# Minibinder design review: a Leuconostoc Rgg protein

The target is the HTH-type transcriptional regulator Rgg C-terminal domain-containing protein from Leuconostoc.

Target sequence: MHVIWTSFSTLVYEDLSAAQQLLIIAEKYLIDHIDITEKITLMFNKGWYDIEAGHIEKGEQRVRTAINIYTSLGYKKKASDLTRQLVHHIKRQEEKKQGYKSADSRVISIYV

Starting binder: SREEIIKELREFLDQARDVLPPGEFNDLSDDLYELVYDADDPESITTLFAAIKFIIYILKRSIEKRRAQ

Predicted complex (target, then binder):
């Protein structure tokens, strides 16, 4: 599964549609063939896609669900690592939206 | 090139046909071809083909484990 998740992590920033389709196919065909930790990682990556696609609240909820499951299973280091990644993904999208809103300040463009 | 990667995918999938029942394999095969055809550029297709090979590897290993029991 590491190769599949590495492929996803590359695609999510370069070809968002392909990244989404890879997750759909992995879930459809592999869900019954992978262990619980890989199922939780799939949930995390679906939330990562949601955040990168601009659905920050949906994506955060899904990622936090995955983190909580890792915590309840005793994977504290993994849960901590994923929490840091979540904060980074949200900050990246919020900074992108703030910059986009500032550059798209229609008030400025209209009054020029 | 896209055509070269699609040719390799076809050859790979032909050799891997036994990883699922025929109807289920045809569904997987159709989804994998669509994934590659819809990709934006050759680099994305190369990345996807690496992932596709491991999808098939996981299914093959899982099926072989069940048949060994």
């Amino acid at each position: 599964m590491h190769v599949i998740w590495t492929s996803f992590s590359t695609l999510v920033y370069e070809d968002l549609s392909a990244a989404q389709q890879l997750l759909i196919i992995a879930e459809k065909y592999l869900i019954d063939h992978i262990d619980i930790t890989e199922k939780i990682t799939l949930m995390f990556n679906k939330g990562w896609y949601d955040i990168e696609a601009g659905h920050i609240e949906k994506g955060e909820q899904r990622v936090r669900t995955a983190i909580n499951i890792y915590t309840s299973l005793g994977y504290k280091k993994k849960a901590s690592d994923l929490t840091r990644q979540l904060v980074h993904h949200i900050k990246r999208q919020e900074e992108k939206k703030q910059g986009y809103k500032s550059a798209d300040s229609r008030v400025i463009s209209i009054y020029v | 090139s896209r055509e070269e990667i699609i040719k390799e995918l076809r050859e790979f999938l032909d050799q891997a046909r036994d990883v699922l029942p025929p109807g289920e394999f045809n569904d997987l095969s159709d989804d994998l071809y669509e994934l590659v055809y819809d990709a934006d550029d050759p680099e994305s297709i190369t990345t996807l083909f690496a992932a596709i090979k491991f999808i098939i590897y996981i299914l093959k290993r899982s099926i072989e484990k069940r048949r060994a029991q």

Nothing here has been measured: all structures and all effects on binding are a model's predictions.

## Round 1: D31M + S44R

Should the binder carry D31M + S44R, its affinity is predicted to fall sharply. In the starting binder, D31 on helix 2 forms a salt bridge with target K28, hydrogen-bonds to target Y29 and rests against target I25. Binder S44, on helix 3, hydrogen-bonds to target D15. The variant cannot be placed reliably on the target, and this round cannot separate the two replacements. The starting design remains the current lead.

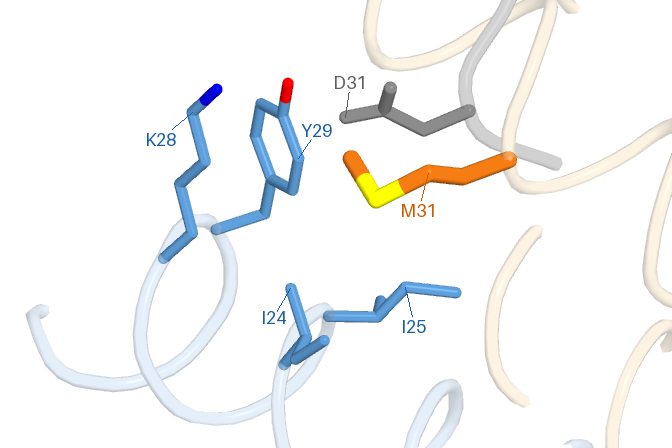
Binder D31M near target I25, K28 and Y29, with the old side chain gray, the new one orange and target residues blue. Only one of the repeated predictions is pictured each time, with dashes for its possible hydrogen bonds; the text goes by what most predictions agree on, which may be fewer bonds.

## Round 2: D31I + F54L

The D31I + F54L variant's predicted affinity decreases steeply. Isoleucine cannot supply the aspartate's charge or side-chain hydrogen bond, while leucine removes a helix 3 ring that lies against target V3 and I4. No dependable binding arrangement emerges, so either replacement could contribute. Neither is kept.

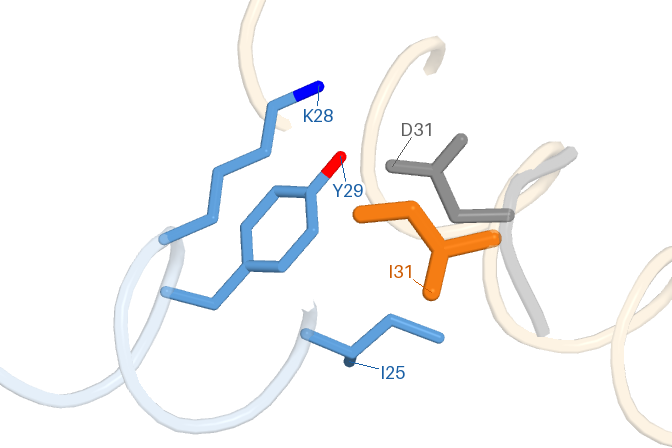
Binder D31I beside target I25, K28 and Y29, with the variant overlaid on the earlier design's pose.

## Round 3: S62A

Model output for S62A: severely impaired binding. Binder S62, late in helix 3, hydrogen-bonds to target H33. Alanine still touches the histidine but has no hydroxyl to bond with it. Farther away, binder D40 and S44 lose their hydrogen bonds to target D15, suggesting that this small polar contact helps seat the whole binder. The serine stays.

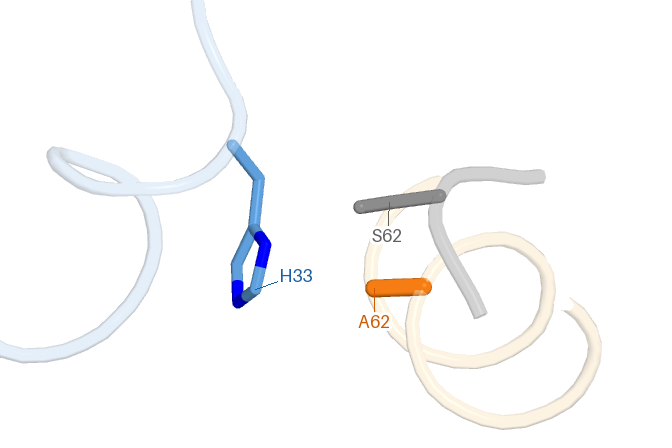
Binder S62A beside target H33.

## Round 4: D40K

With D40K, the binder's affinity is expected to rise. This loop residue touches target D15 and makes a backbone hydrogen bond to it, both before and after the replacement. Aspartate, however, puts one negative charge beside another. Lysine forms no modelled salt bridge, so relief of that repulsion is the likely benefit. The D40K variant becomes the current lead.

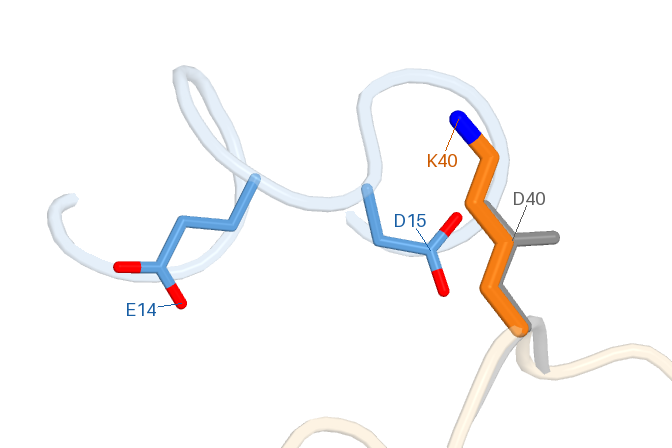
Binder D40K near target E14 and D15.

## Round 5: L35N + A39N

The L35N + A39N variant's computed affinity drops far below the current lead's. On helix 2, binder L35 lies against target Q21 and I25; asparagine trades that packing for a hydrogen bond to Q21. Binder loop position 39 loses its faint contact with target D15.

Helix 3 gains some nonpolar contacts, but binder D27 and D31 lose their hydrogen bonds to target Y29. A loosened helix 2 could explain the result, though neither replacement is tested alone. Both are dropped.

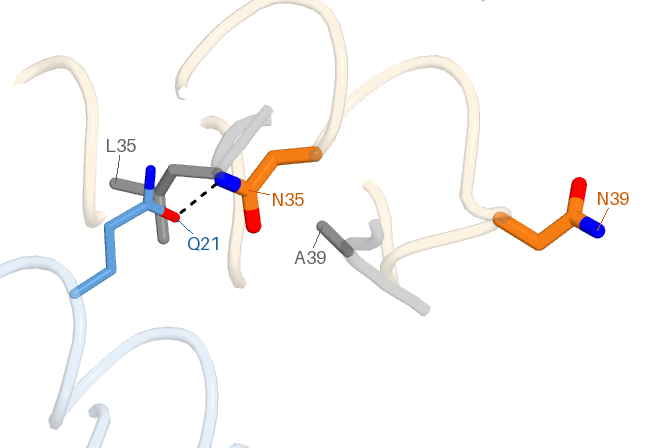
Binder L35N + A39N with target Q21, the old binder overlaid on the new pose.

## Round 6: F54V

For F54V, the model reports essentially unaltered binding. In the current lead, binder F54 covers target M1, V3 and I4. The smaller valine gives up M1 and keeps the others, so an aromatic ring appears unnecessary on this nonpolar patch. With no clear gain, F54 stays.

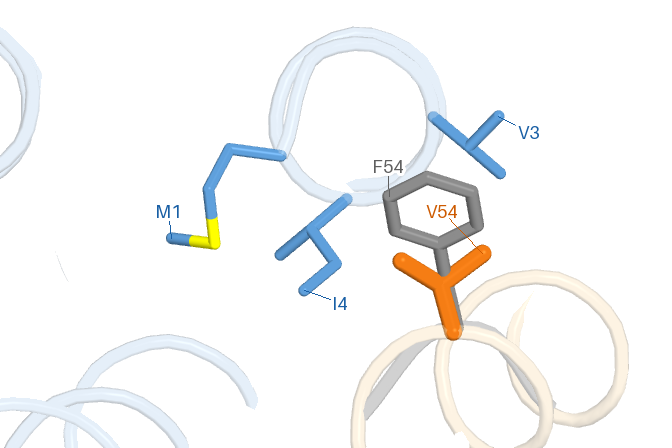
Binder F54V beside target M1, V3 and I4.

## Round 7: D31M

Should the current lead take on D31M alone, its predicted affinity will fall sharply. The model again finds no trustworthy placement, and this time position 31 is isolated. Methionine offers nonpolar surface but cannot reproduce the carboxylate's bonds to target K28 and Y29, which probably anchor helix 2. D31 is retained.

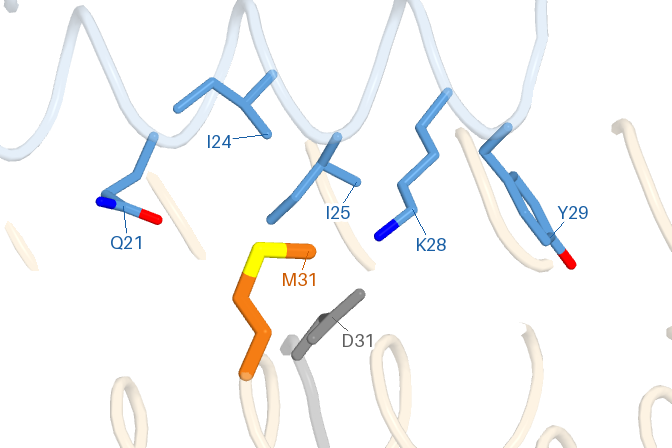
Binder D31M among target Q21, I24, I25, K28 and Y29.

## Round 8: L32I + R66T

The L32I + R66T variant's modelled affinity is roughly maintained. On helix 2, isoleucine only grazes target I25, where leucine sits snugly. Near the end of helix 3, threonine loses the arginine's hydrogen bond to the backbone of target D32. Binder L35 meanwhile gains contact with target A18. The losses may be minor or offset, and the current lead is unchanged.

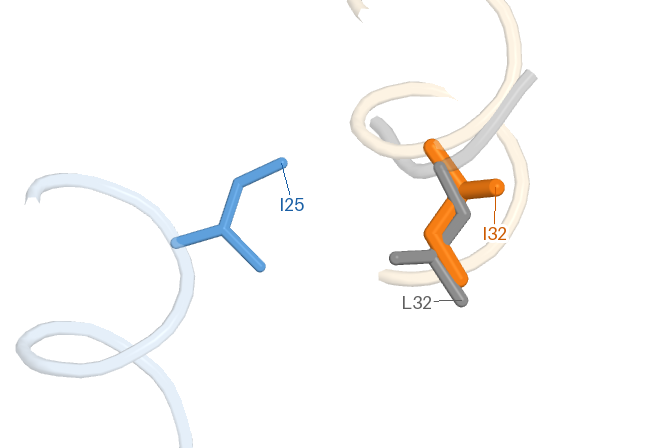
Binder L32I beside target I25.

## Round 9: K40R + I58Y

Model output for K40R + I58Y: little change in binding. Arginine preserves the positive charge and the contacts with target D15, adding a hydrogen bond to the backbone of target E14. On helix 3, binder I58 touches target M1 and L30, whereas tyrosine lies against target H33 and I34 and bonds to the H33 backbone. Extra hydrogen bonds bring no clear net gain here, and neither replacement is carried forward.

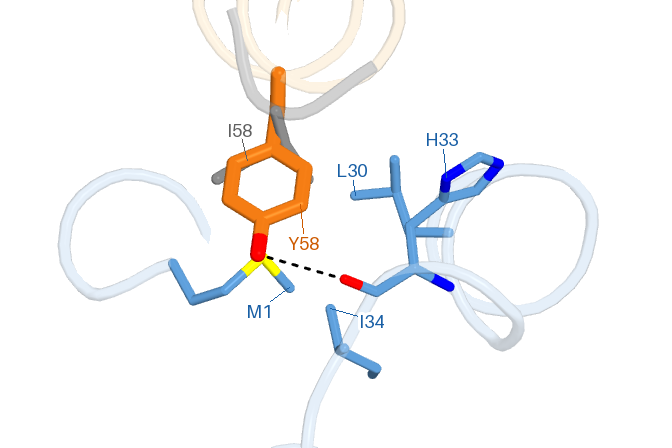
Binder I58Y with target M1, L30, H33 and I34.

## Round 10: D31L + A50Y

With D31L + A50Y, affinity is expected to plunge. Leucine is another nonpolar substitute for the aspartate that pairs with target K28. Binder A50, on helix 3, only brushes target V3 and S7. Losing D31 could account for the result, and without a reliable complex the tyrosine's effect is unknown. The pair is set aside.

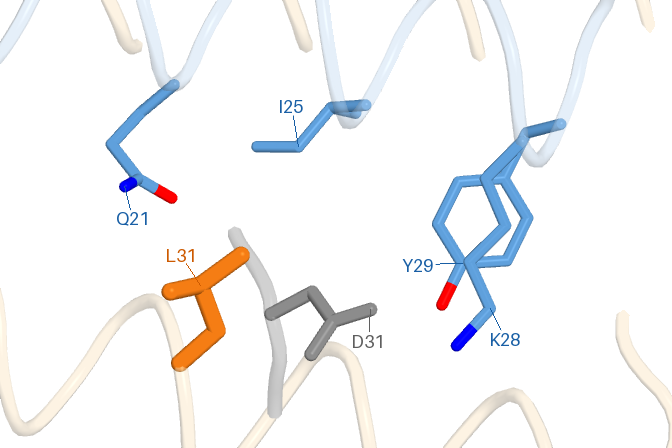
Binder D31L near target Q21, I25, K28 and Y29.

## Round 11: S44Y

The S44Y variant's predicted affinity decreases greatly. Tyrosine spreads over target L11, E14 and D15 and hydrogen-bonds to E14, but the serine's bond to D15 disappears. A broader contact apparently cannot substitute for a small residue making that particular bond. S44 stays.

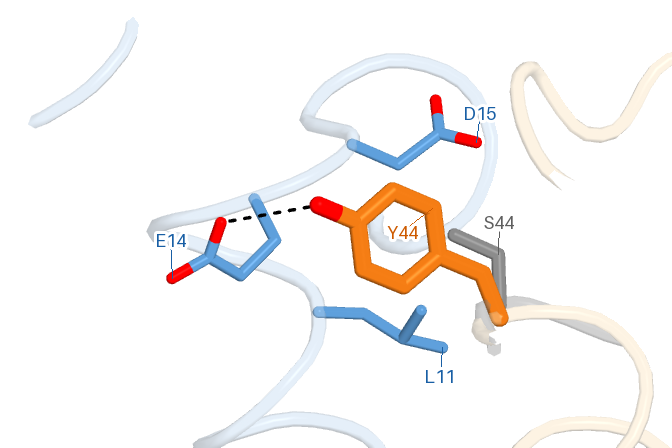
Binder S44Y beside target L11, E14 and D15.

## Round 12: S44T + F54L

For S44T + F54L, the model reports impaired binding. Leucine keeps the phenylalanine's contacts with target M1, V3 and I4. Threonine touches target L11 and D15 but, despite its hydroxyl, does not hydrogen-bond to D15. Since binder position 54 tolerates valine, S44T is the likelier cause, although it is not isolated. Neither is kept.

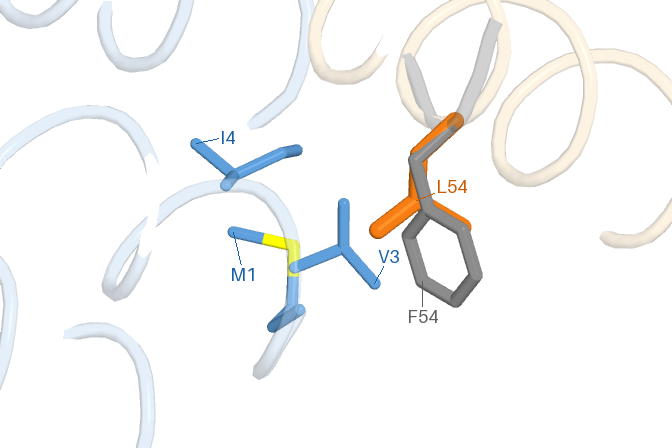
Binder F54L beside target M1, V3 and I4.

## Round 13: I58F + I63Y

Should the binder carry I58F + I63Y, its affinity is predicted to rise. Binder position 58 shifts from target M1 and L30 to the target loop residues H33 and I34. Binder I63 has no lasting target contact, whereas tyrosine there reaches H33. On helix 2, binder E24 and D27 also gain packing against target Y29.

Enclosing the histidine with aromatic rings plausibly helps, but the credit belongs to the pair. Both join D40K in the current lead.

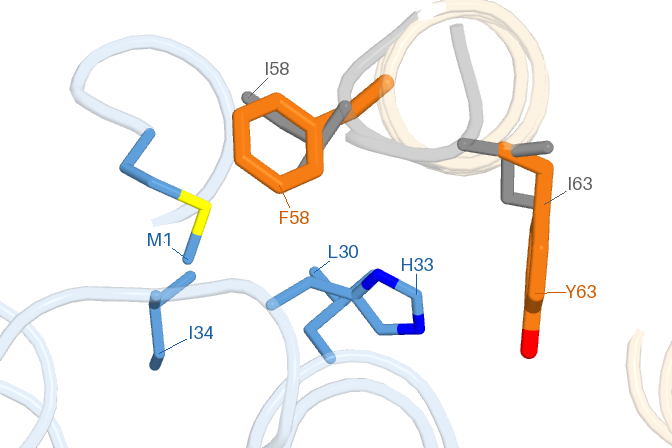
Binder I58F + I63Y with target M1, L30, H33 and I34.

## Round 14: A50S

The A50S variant's computed affinity holds about steady. Like alanine, serine only skims target V3 and S7, and its hydroxyl finds no bonding partner on the target. The current lead keeps A50.

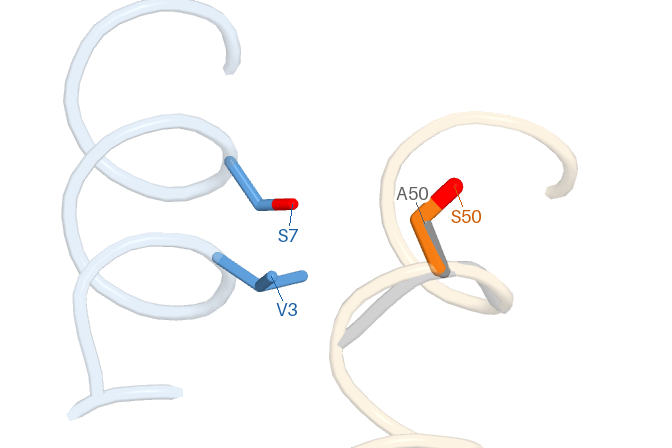
Binder A50S near target V3 and S7.

## Round 15: S62Q + Y63S

Model output for S62Q + Y63S: weaker binding. Glutamine touches target H33 without the original serine's hydrogen bond, and binder position 63 no longer reaches that histidine. Binder E24, D27 and L59 also lose packing against target Y29. This fits the idea that both bonding to H33 and covering it matter, though their shares cannot be separated. Both replacements are dropped.

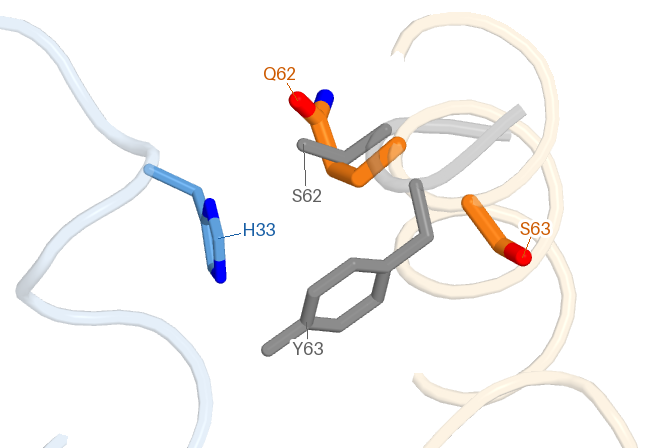
Binder S62Q + Y63S beside target H33.

## Round 16: S44Y + A51Y

With S44Y + A51Y, affinity is expected to fall. Binder Y44 again bonds to target E14 in place of D15. On helix 3, binder A51 touches target I4 and L22; tyrosine adds target S7 and I25 and a hydrogen bond to the L22 backbone.

Nearby, binder T47 loses its backbone hydrogen bond to target S7, and binder L48 leaves target L11 and A18. The added bulk may displace this stretch of helix, but S44Y is already harmful alone, so A51Y's own effect remains open. Neither is adopted.

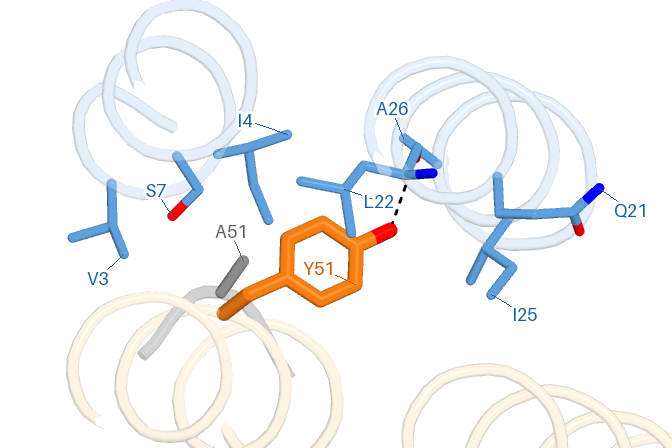
Binder A51Y among target residues including I4, S7, L22 and I25.

## Final design: D40K + I58F + I63Y

The best design carries these three replacements. It is predicted to bind far better than the start, and its interface is modelled with confidence.

Final binder: SREEIIKELREFLDQARDVLPPGEFNDLSDDLYELVYDAKDPESITTLFAAIKFIIYFLKRSYEKRRAQ

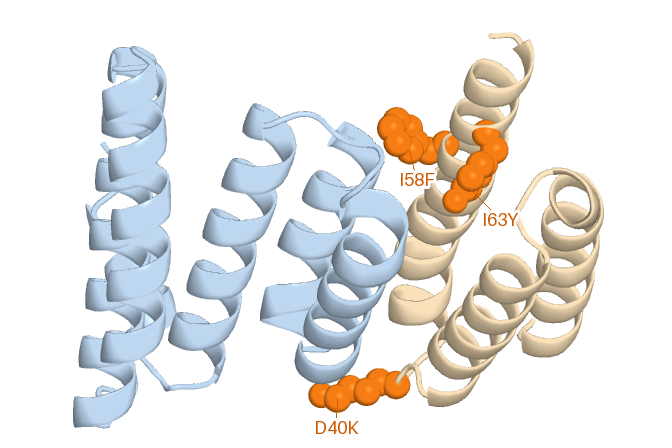
The final complex, with the target pale blue, the binder pale orange and the side chains of D40K + I58F + I63Y as orange spheres.

## What this target wants

The predictions favor a nonpolar core held in register by specific polar contacts. The best-supported anchors are binder D31, an acid facing target K28 and Y29, and the small binder serines S44 and S62, which hydrogen-bond to target D15 and H33 respectively.

Between them, the binder's helix 2 leucines cover target Q21, I25 and Y29, while binder L48, A51, I55 and L59 meet target I4, L11, L22 and L30. Much of this core is untested. Binder position 54 accepts a smaller nonpolar side chain, and position 50 accepts alanine or serine.

At the edges, the model prefers lysine to aspartate at binder position 40, beside target D15, and an aromatic pair at binder positions 58 and 63, around target H33. It disfavors nonpolar residues at binder position 31, bulk at 44 and loss of the serine at 62, and possibly a polar residue at 35. New contacts are not predicted to pay when they cost one of the polar anchors.